# Mutating a minibinder against an exonuclease domain-containing protein

The target is an exonuclease domain-containing protein from the Patescibacteria group, or possibly one domain of it.

Target sequence: MQRNDLLVWMDLEMTSLRDVLTDKITEIAVVLTDKDLNIVAEGPDIVIQVDQALFDNIPSSARSTHDESGIEAAVAKSTVTAEQAEREILAFLKEHVTPQSAPLCGNSIHMDRHFLCIHMRSVSDYLFYRCIDVSSIKELARRWNQPLYEEAEQRKGIKPHRAKADIMKSIEELRFYRDNFFNI

Starting binder sequence: GKEEREKLFAQMSFEDNNEYMFYMGLKIQAVAARGDKAEAKRMQDALDKFDDEYMAFKKAEAAQ

Here is the predicted structure of the unmutated complex.
């Protein structure tokens, strides 16, 4: 049964971030929570086959991330096209989420929204137009309570730069700020 | 100067650099869309150099 009160958490990995028009999504994952950040459902985590040549001329930071995460080897093994991945994510959303009811959630999630709008439009169109960006809350904590911000960053540790694992860290980060930064 | 640039890098997390790369990428695309491909290329070269210097700084910082 579809619900209209869920939060849709997503993370995308890309070949690089320099050019949303030519760079491609290499991994996508989705997790659903309720408003209290309890996990309701874990969706697919899909590695997407892309042209390997796209890894040849990427910025140093993107190269470093991919080397650490192992995404390039995973992409080489994948047979899942971007179109197939889009259909799988959309089917999962349709199973659980009322159309255009759930905001897109994550860290720096505006970047993921841009890539979805260009490369997986049906997924972008299925979600509510608002986003919940944990990175915006982090920027406030950095300015208003720097010791708390530093504690949150230390607890987060090294991000694996793999989609579902990064989502779980984003949810945990928001739980930390809810419990320690907001007075609710 | 170099000292000022290094102070900036010391304050930038990898996530901050990713945000900057994406932000500057959108600006470069806007310049190219207005027809100034030469300026867009100069901006991309400068951005790639910025990223190289940032990564070299973080590698050196981690080695200490």
């Amino acid at each position: 049964m579809q619900r209209n009160d869920l939060l849709v958490w997503m993370d995308l990995e890309m070949t690089s971030l320099r050019d949303v028009l030519t760079d491609k999504i290499t991994e996508i994952a989705v997790v659903l929570t309720d408003k209290d950040l309890n996990i309701v459902a874990e969706g697919p985590d899909i590695v997407i086959q892309v042209d390997q040549a796209l890894f040849d001329n990427i910025p140093s930071s993107a190269r470093s991330t991919h080397d650490e995460s192992g995404i390039e080897a995973a992409v080489a093994k994948s047979t899942v096209t971007a179109e197939q991945a889009e259909r799988e994510i959309l089917a999962f959303l349709k199973e659980h989420v009322t159309p255009q009811s759930a905001p897109l959630c994550g860290n720096s999630i505006h970047m993921d929204r841009h890539f979805l709008c260009i490369h997986m439009r049906s997924v972008s169109d299925y979600l509510f137009y608002r986003c919940i960006d944990v990175s915006s809350i982090k920027e406030l904590a950095r300015r208003w309570n720097q010791p708390l911000y530093e504690e949150a960053e230390q607890r987060k540790g090294i991000k694996p730069h793999r989609a579902k694992a990064d989502i779980m860290k984003s949810i945990e980060e928001l739980r930390f700020y809810r419990d320690n930064f907001f007075n609710i | 100067g170099k000292e000022e640039r290094e102070k900036l890098f010391a304050q930038m997390s990898f996530e901050d650099n990713n945000e900057y790369m994406f932000y500057m990428g959108l600006k470069i695309q806007a310049v190219a869309a207005r027809g100034d491909k030469a300026e867009a290329k100069r901006m991309q070269d400068a951005l790639d150099k910025f990223d190289d210097e940032y990564m070299a700084f973080k590698k050196a910082e981690a080695a200490q």

Nothing here has been assayed: all structures and effects on binding are computed predictions.

## 1. Phe22→His/Leu47→Arg

Binder Phe22, on helix 2, nestles among target Leu17, His110, Met111, His114 and Phe115, while binder Leu47, on helix 3, grazes target Arg18. With Phe22→His/Leu47→Arg, the binder is predicted to bind far more weakly than the starting design, which is retained. No reliable bound arrangement emerges. A smaller, polar ring probably suits this largely hydrophobic patch poorly, though the new arginine might also repel target Arg18.

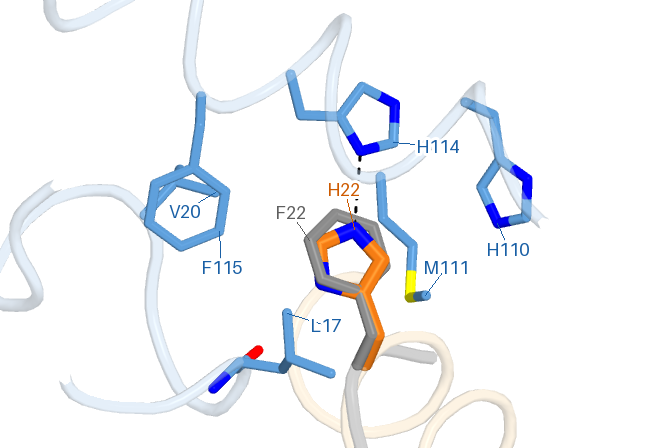
Binder Phe22→His, with the old side chain in gray, the new one in orange, and target Leu17, Val20, His110, Met111, His114 and Phe115 in blue. Only one of the repeated predictions is pictured each time, with dashes for its possible hydrogen bonds; only those that persist from model to model count as bonds in the text.

## 2. Glu19→Asp/Asp52→Glu

Binder Glu19, on helix 2, hydrogen-bonds to target Ser108 and His110, and binder Asp52, on helix 3, to target Ser60. The expectation is that Glu19→Asp/Asp52→Glu weakens binding, so it is dropped. The shorter Asp19 keeps only the Ser108 bond, the longer Glu52 merely brushes Ser60, and binder Glu15 loses its bond to target Ser108. Both charges are conserved, which suggests that side-chain length matters at one or both positions.

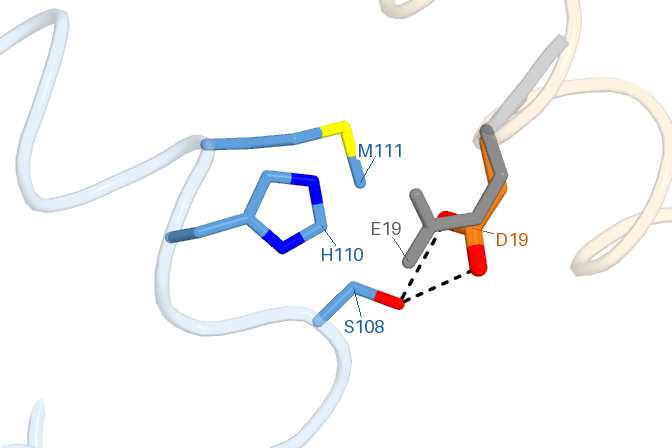
Binder Glu19→Asp beside target Ser108, His110 and Met111.

## 3. Asp48→Leu

Binder Asp48, on helix 3, lies against target Arg18 and forms a salt bridge with it. The Asp48→Leu variant is predicted to bind about as well as the best design so far, and Asp48 stays. Leucine rests on target Pro59 instead, and binder Gln29 shifts its packing from target Asp19 to Leu21. The new nonpolar contacts may offset the lost charge pair.

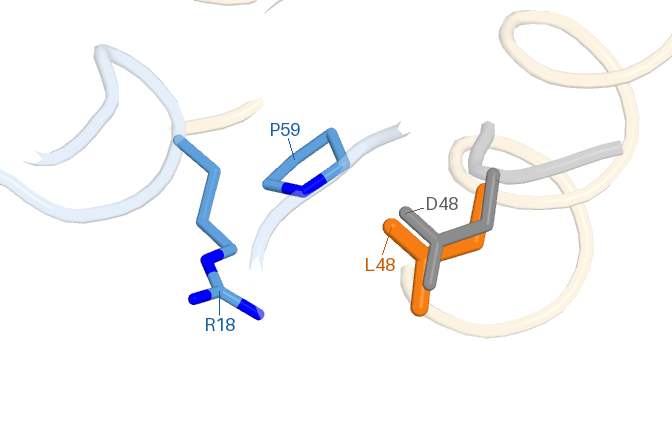
Binder Asp48→Leu with target Arg18 and Pro59.

## 4. Glu19→Asp/Phe22→Leu

Binder Glu19 bonds to target Ser108 and His110, and binder Phe22 occupies the adjoining hydrophobic patch. Following Glu19→Asp/Phe22→Leu, the modelled complex shows severely impaired binding, and neither mutation is kept. The binder cannot be placed with confidence. Both side chains lose reach, but this pair cannot show which loss matters more.

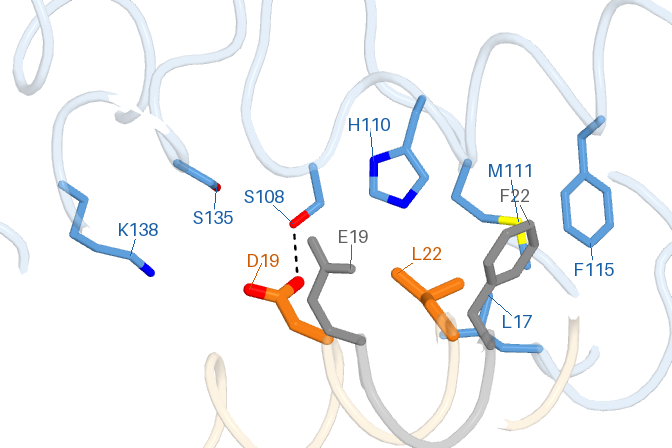
Binder Glu19→Asp/Phe22→Leu near target Leu17, Ser108, His110, Met111 and Phe115.

## 5. Phe22→Leu

Here the only residue changed is binder Phe22, whose ring meets target Leu17, His110, Met111, His114 and Phe115. Judged against the best design so far, the Phe22→Leu variant's predicted hold is far looser, so phenylalanine stays. There is no trustworthy complex to inspect, but this mutation alone could account for the result of variant 4. Hydrophobicity seems insufficient: the patch probably needs phenylalanine's size and flat shape too.

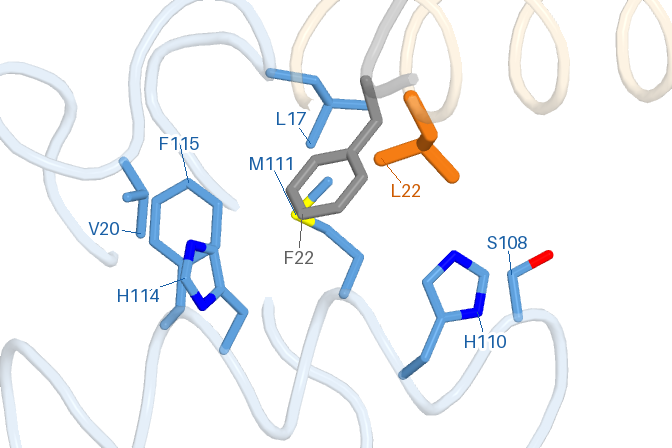
Binder Phe22→Leu among target Leu17, Val20, His110, Met111, His114 and Phe115.

## 6. Phe22→Leu/Gln29→Asp

Binder Phe22 sits in the hydrophobic patch, and Gln29, further along helix 2, touches and hydrogen-bonds to target Asp19. According to the prediction, Phe22→Leu/Gln29→Asp makes the binder much worse at holding the target, and it is discarded. Its placement is uncertain. The new aspartate could repel target Asp19, but Phe22→Leu is so damaging alone that any such effect is hidden.

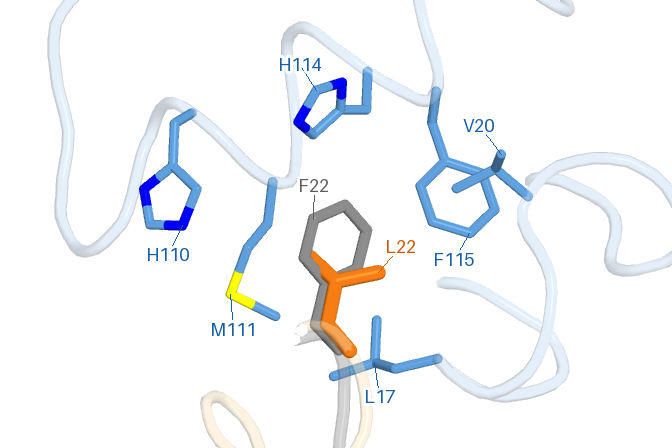
Binder Phe22→Leu facing target Leu17, Val20, His110, Met111, His114 and Phe115.

## 7. Gln44→Arg

Binder Gln44, on helix 3, makes only glancing contact with target Arg18. With Gln44→Arg, the binder is predicted to bind more strongly than the best design so far, and the mutation is carried forward. Arg44 lies along target Arg18 and forms a salt bridge with target Asp19, while binder Gln29 gains contact with target Leu21. Together these gains apparently outweigh the cost of bringing two positive charges close.

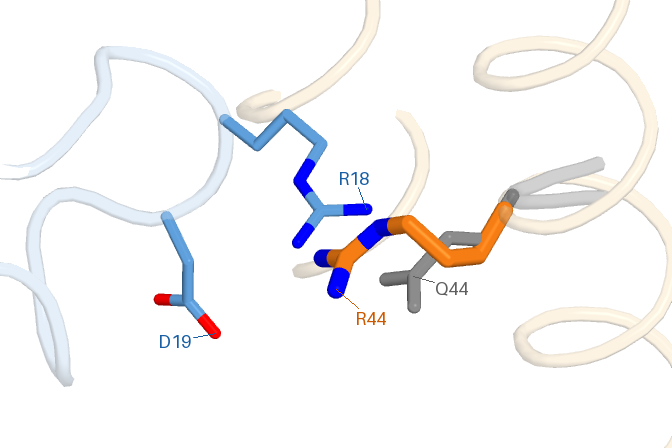
Binder Gln44→Arg beside target Arg18 and Asp19.

## 8. Glu15→His/Asn18→Phe

On helix 2, binder Glu15 hydrogen-bonds to target Ser108 and Ser135 and pairs with Lys138, while binder Asn18 touches target Leu17. Glu15→His/Asn18→Phe is expected to weaken binding and is not kept. His15 retains only the Ser108 bond, whereas Phe18 spreads over target Leu17, Ser61 and Thr65. The lost polar contacts may cost more than the added packing returns, though the two effects are not separated.

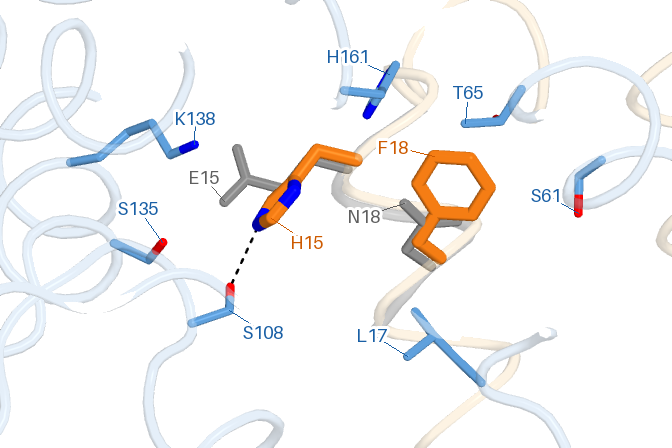
Binder Glu15→His/Asn18→Phe with target Leu17, Ser61, Thr65, Ser108, Ser135 and Lys138.

## 9. Phe22→His/Asp51→Met

Binder Phe22 fills the hydrophobic patch. Binder Asp51, on helix 3, hydrogen-bonds to the backbone of target Ser60 and Ser61 and to the Ser61 side chain. The Phe22→His/Asp51→Met variant is computed to bind far worse and is set aside. No dependable binding geometry is found. Either mutation could be responsible, since histidine makes the ring polar and methionine cannot reproduce the aspartate's bonds.

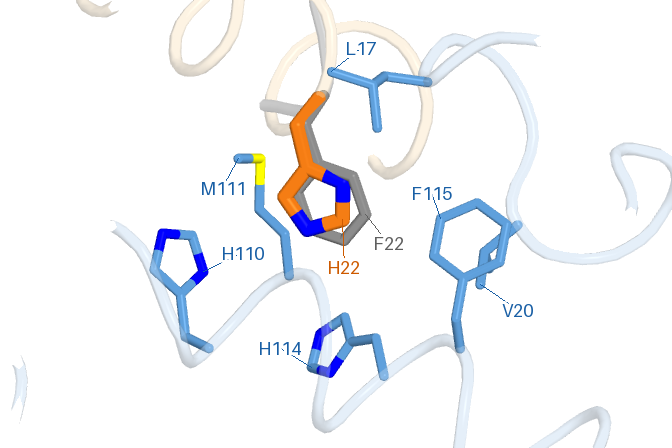
Binder Phe22→His, laid onto the earlier design's pose, with target Leu17, Val20, His110, Met111, His114 and Phe115.

## 10. Phe14→Ser

Binder Phe14, on helix 2, has no persistent contact with the target at this stage. Following Phe14→Ser, the complex shows essentially unchanged predicted binding, and Phe14 stays. Serine makes no lasting contact either. The salt bridge from binder Arg44 to target Asp19 disappears, hinting that it is not the sole source of the gain in variant 7.

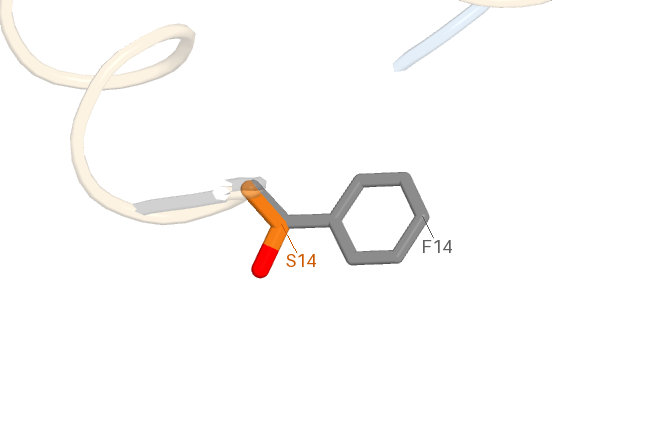
Binder Phe14→Ser, with no target residue near enough to draw.

## 11. Ser13→Thr/Met21→Ile

Binder Ser13, in a loop, makes no stable target contact, while Met21, on helix 2, leans on target Arg18 and Pro59. Judged against the best design so far, the Ser13→Thr/Met21→Ile variant's predicted hold is firmer, and both mutations are carried forward. Binder Ile21 sits against target Leu17 and Arg18, and binder Thr13 just reaches target Arg142 and Tyr149. Branched isoleucine may fit the target loop more snugly, but neither mutation can be credited alone.

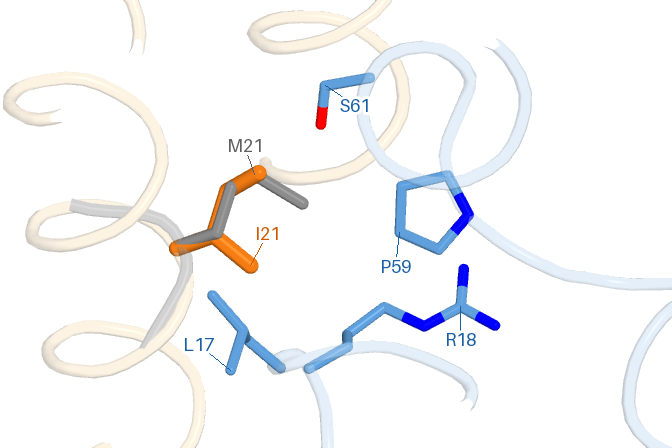
Binder Met21→Ile with target Leu17, Arg18, Pro59 and Ser61.

## 12. Asn17→Leu/Gln29→Asn

On helix 2, binder Asn17 skims target Ser61, and binder Gln29 bonds to target Asp19 and touches Leu21. According to the prediction, Asn17→Leu/Gln29→Asn makes the binder better at holding the target, and both mutations are kept. The new residues make the same contacts as the old, and binder Phe22 loses touch with target Leu17, so the contacts do not explain the gain. Leucine's greater helix propensity is one possibility.

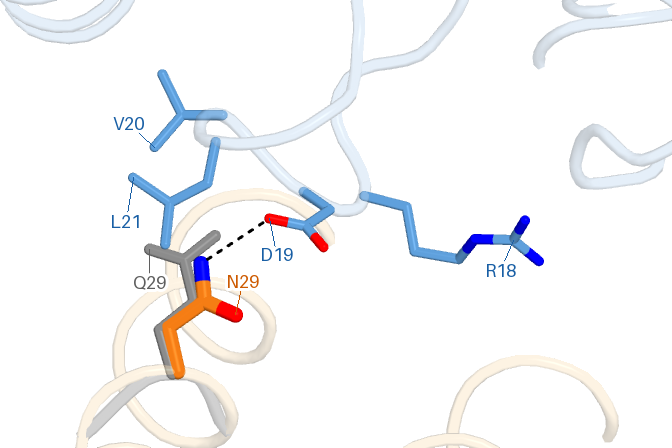
Binder Gln29→Asn beside target Arg18, Asp19, Val20 and Leu21.

## 13. Asp51→Val/Ala60→Glu

Binder Asp51 bonds to target Ser60 and Ser61, while binder Ala60, later in helix 3, has no consistent target contact. Asp51→Val/Ala60→Glu is expected to weaken binding greatly and is dropped. The prediction settles on no convincing complex. Valine's side chain cannot hydrogen-bond to the serines, making it the likelier cause, although it is not tested alone.

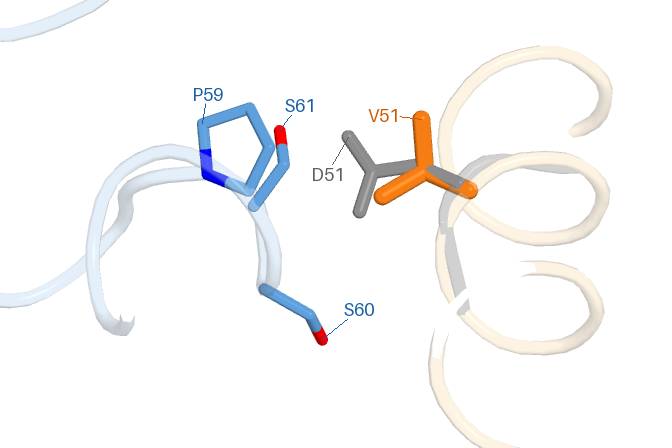
Binder Asp51→Val, laid onto the earlier design's pose, with target Pro59, Ser60 and Ser61.

## 14. Glu15→Phe

Binder Glu15 hydrogen-bonds to target Ser108 and Ser135 and forms a salt bridge with Lys138. The Glu15→Phe variant is predicted to bind worse than the best design so far, so glutamate stays. Phe15 finds no stable partner, and binder Phe22 loses contact with target His110. As in variant 8, a ring seems a poor substitute for a carboxylate at this polar site.

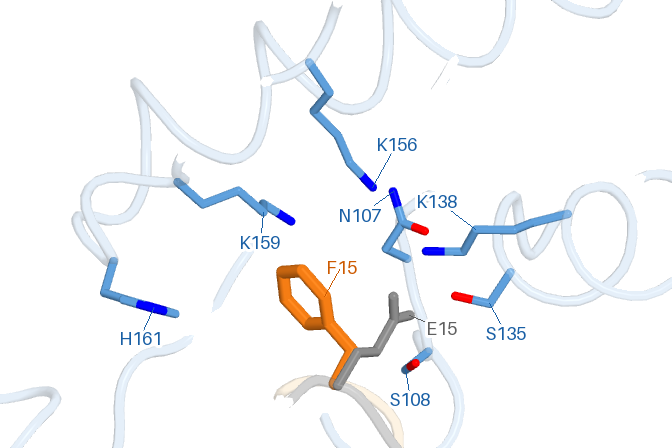
Binder Glu15→Phe near target Asn107, Ser108, Ser135 and Lys138.

## 15. Phe22→Trp/Asp51→Arg

Binder Phe22 now contacts target Val20, His110, Met111, His114 and Phe115, and binder Asp51 still bonds to target Ser60 and Ser61. Following Phe22→Trp/Asp51→Arg, the modelled complex shows greatly impaired binding, and the pair is discarded. The binder's position is unresolved. Tryptophan may be too bulky, and arginine's side chain cannot accept the aspartate's hydrogen bonds; either could explain the loss.

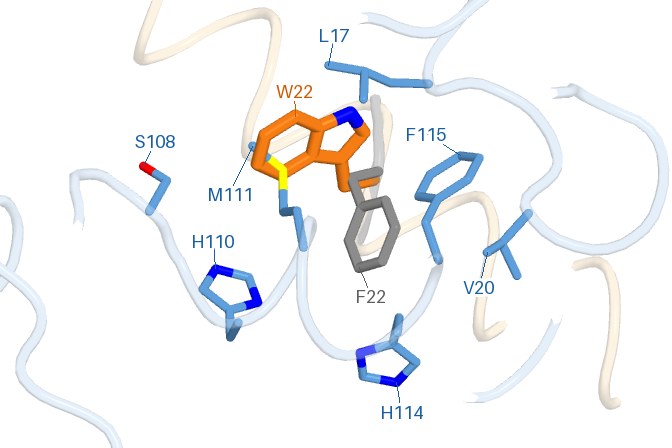
Binder Phe22→Trp, laid onto the earlier design's pose, with target Leu17, Val20, His110, Met111, His114 and Phe115.

## The resulting design

The best design overall is variant 12, which carries Ser13→Thr/Asn17→Leu/Met21→Ile/Gln29→Asn/Gln44→Arg. It is predicted to bind far better than the starting design, with a confidently modelled interface.

Final binder sequence: GKEEREKLFAQMTFEDLNEYIFYMGLKINAVAARGDKAEAKRMRDALDKFDDEYMAFKKAEAAQ

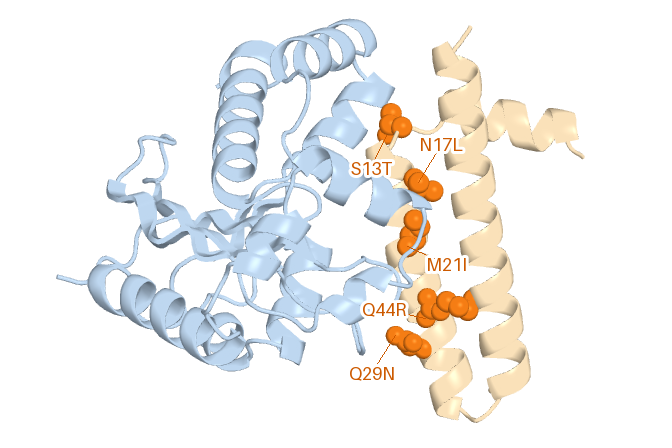
The final complex, with the target in pale blue, the binder in pale orange and side chains that differ from the start as orange spheres.

## What the predictions favor

The predictions favor phenylalanine at binder position 22, against the target helix bearing His110, Met111, His114 and Phe115. Leucine alone is very damaging there, and histidine and tryptophan, tried only alongside other mutations, also accompany large losses.

Around this ring, they favor acidic binder residues: Glu15 for target Ser108, Ser135 and Lys138; Glu19 for target Ser108 and His110; Asp51 for target Ser60 and Ser61; and Asp52 for target Ser60. Of these, only Glu15 is tested alone. Binder Asp16, never mutated, pairs with target Arg142.

The target loop from Leu17 to Leu21 allows more variation. Facing it, the predictions favor binder Arg44 and, as members of mutation pairs, Ile21 and Asn29, while position 48 accepts aspartate or leucine. They argue against resizing the ring at position 22, replacing Glu15 or Asp51 with non-acidic residues, and assuming that glutamate and aspartate are interchangeable.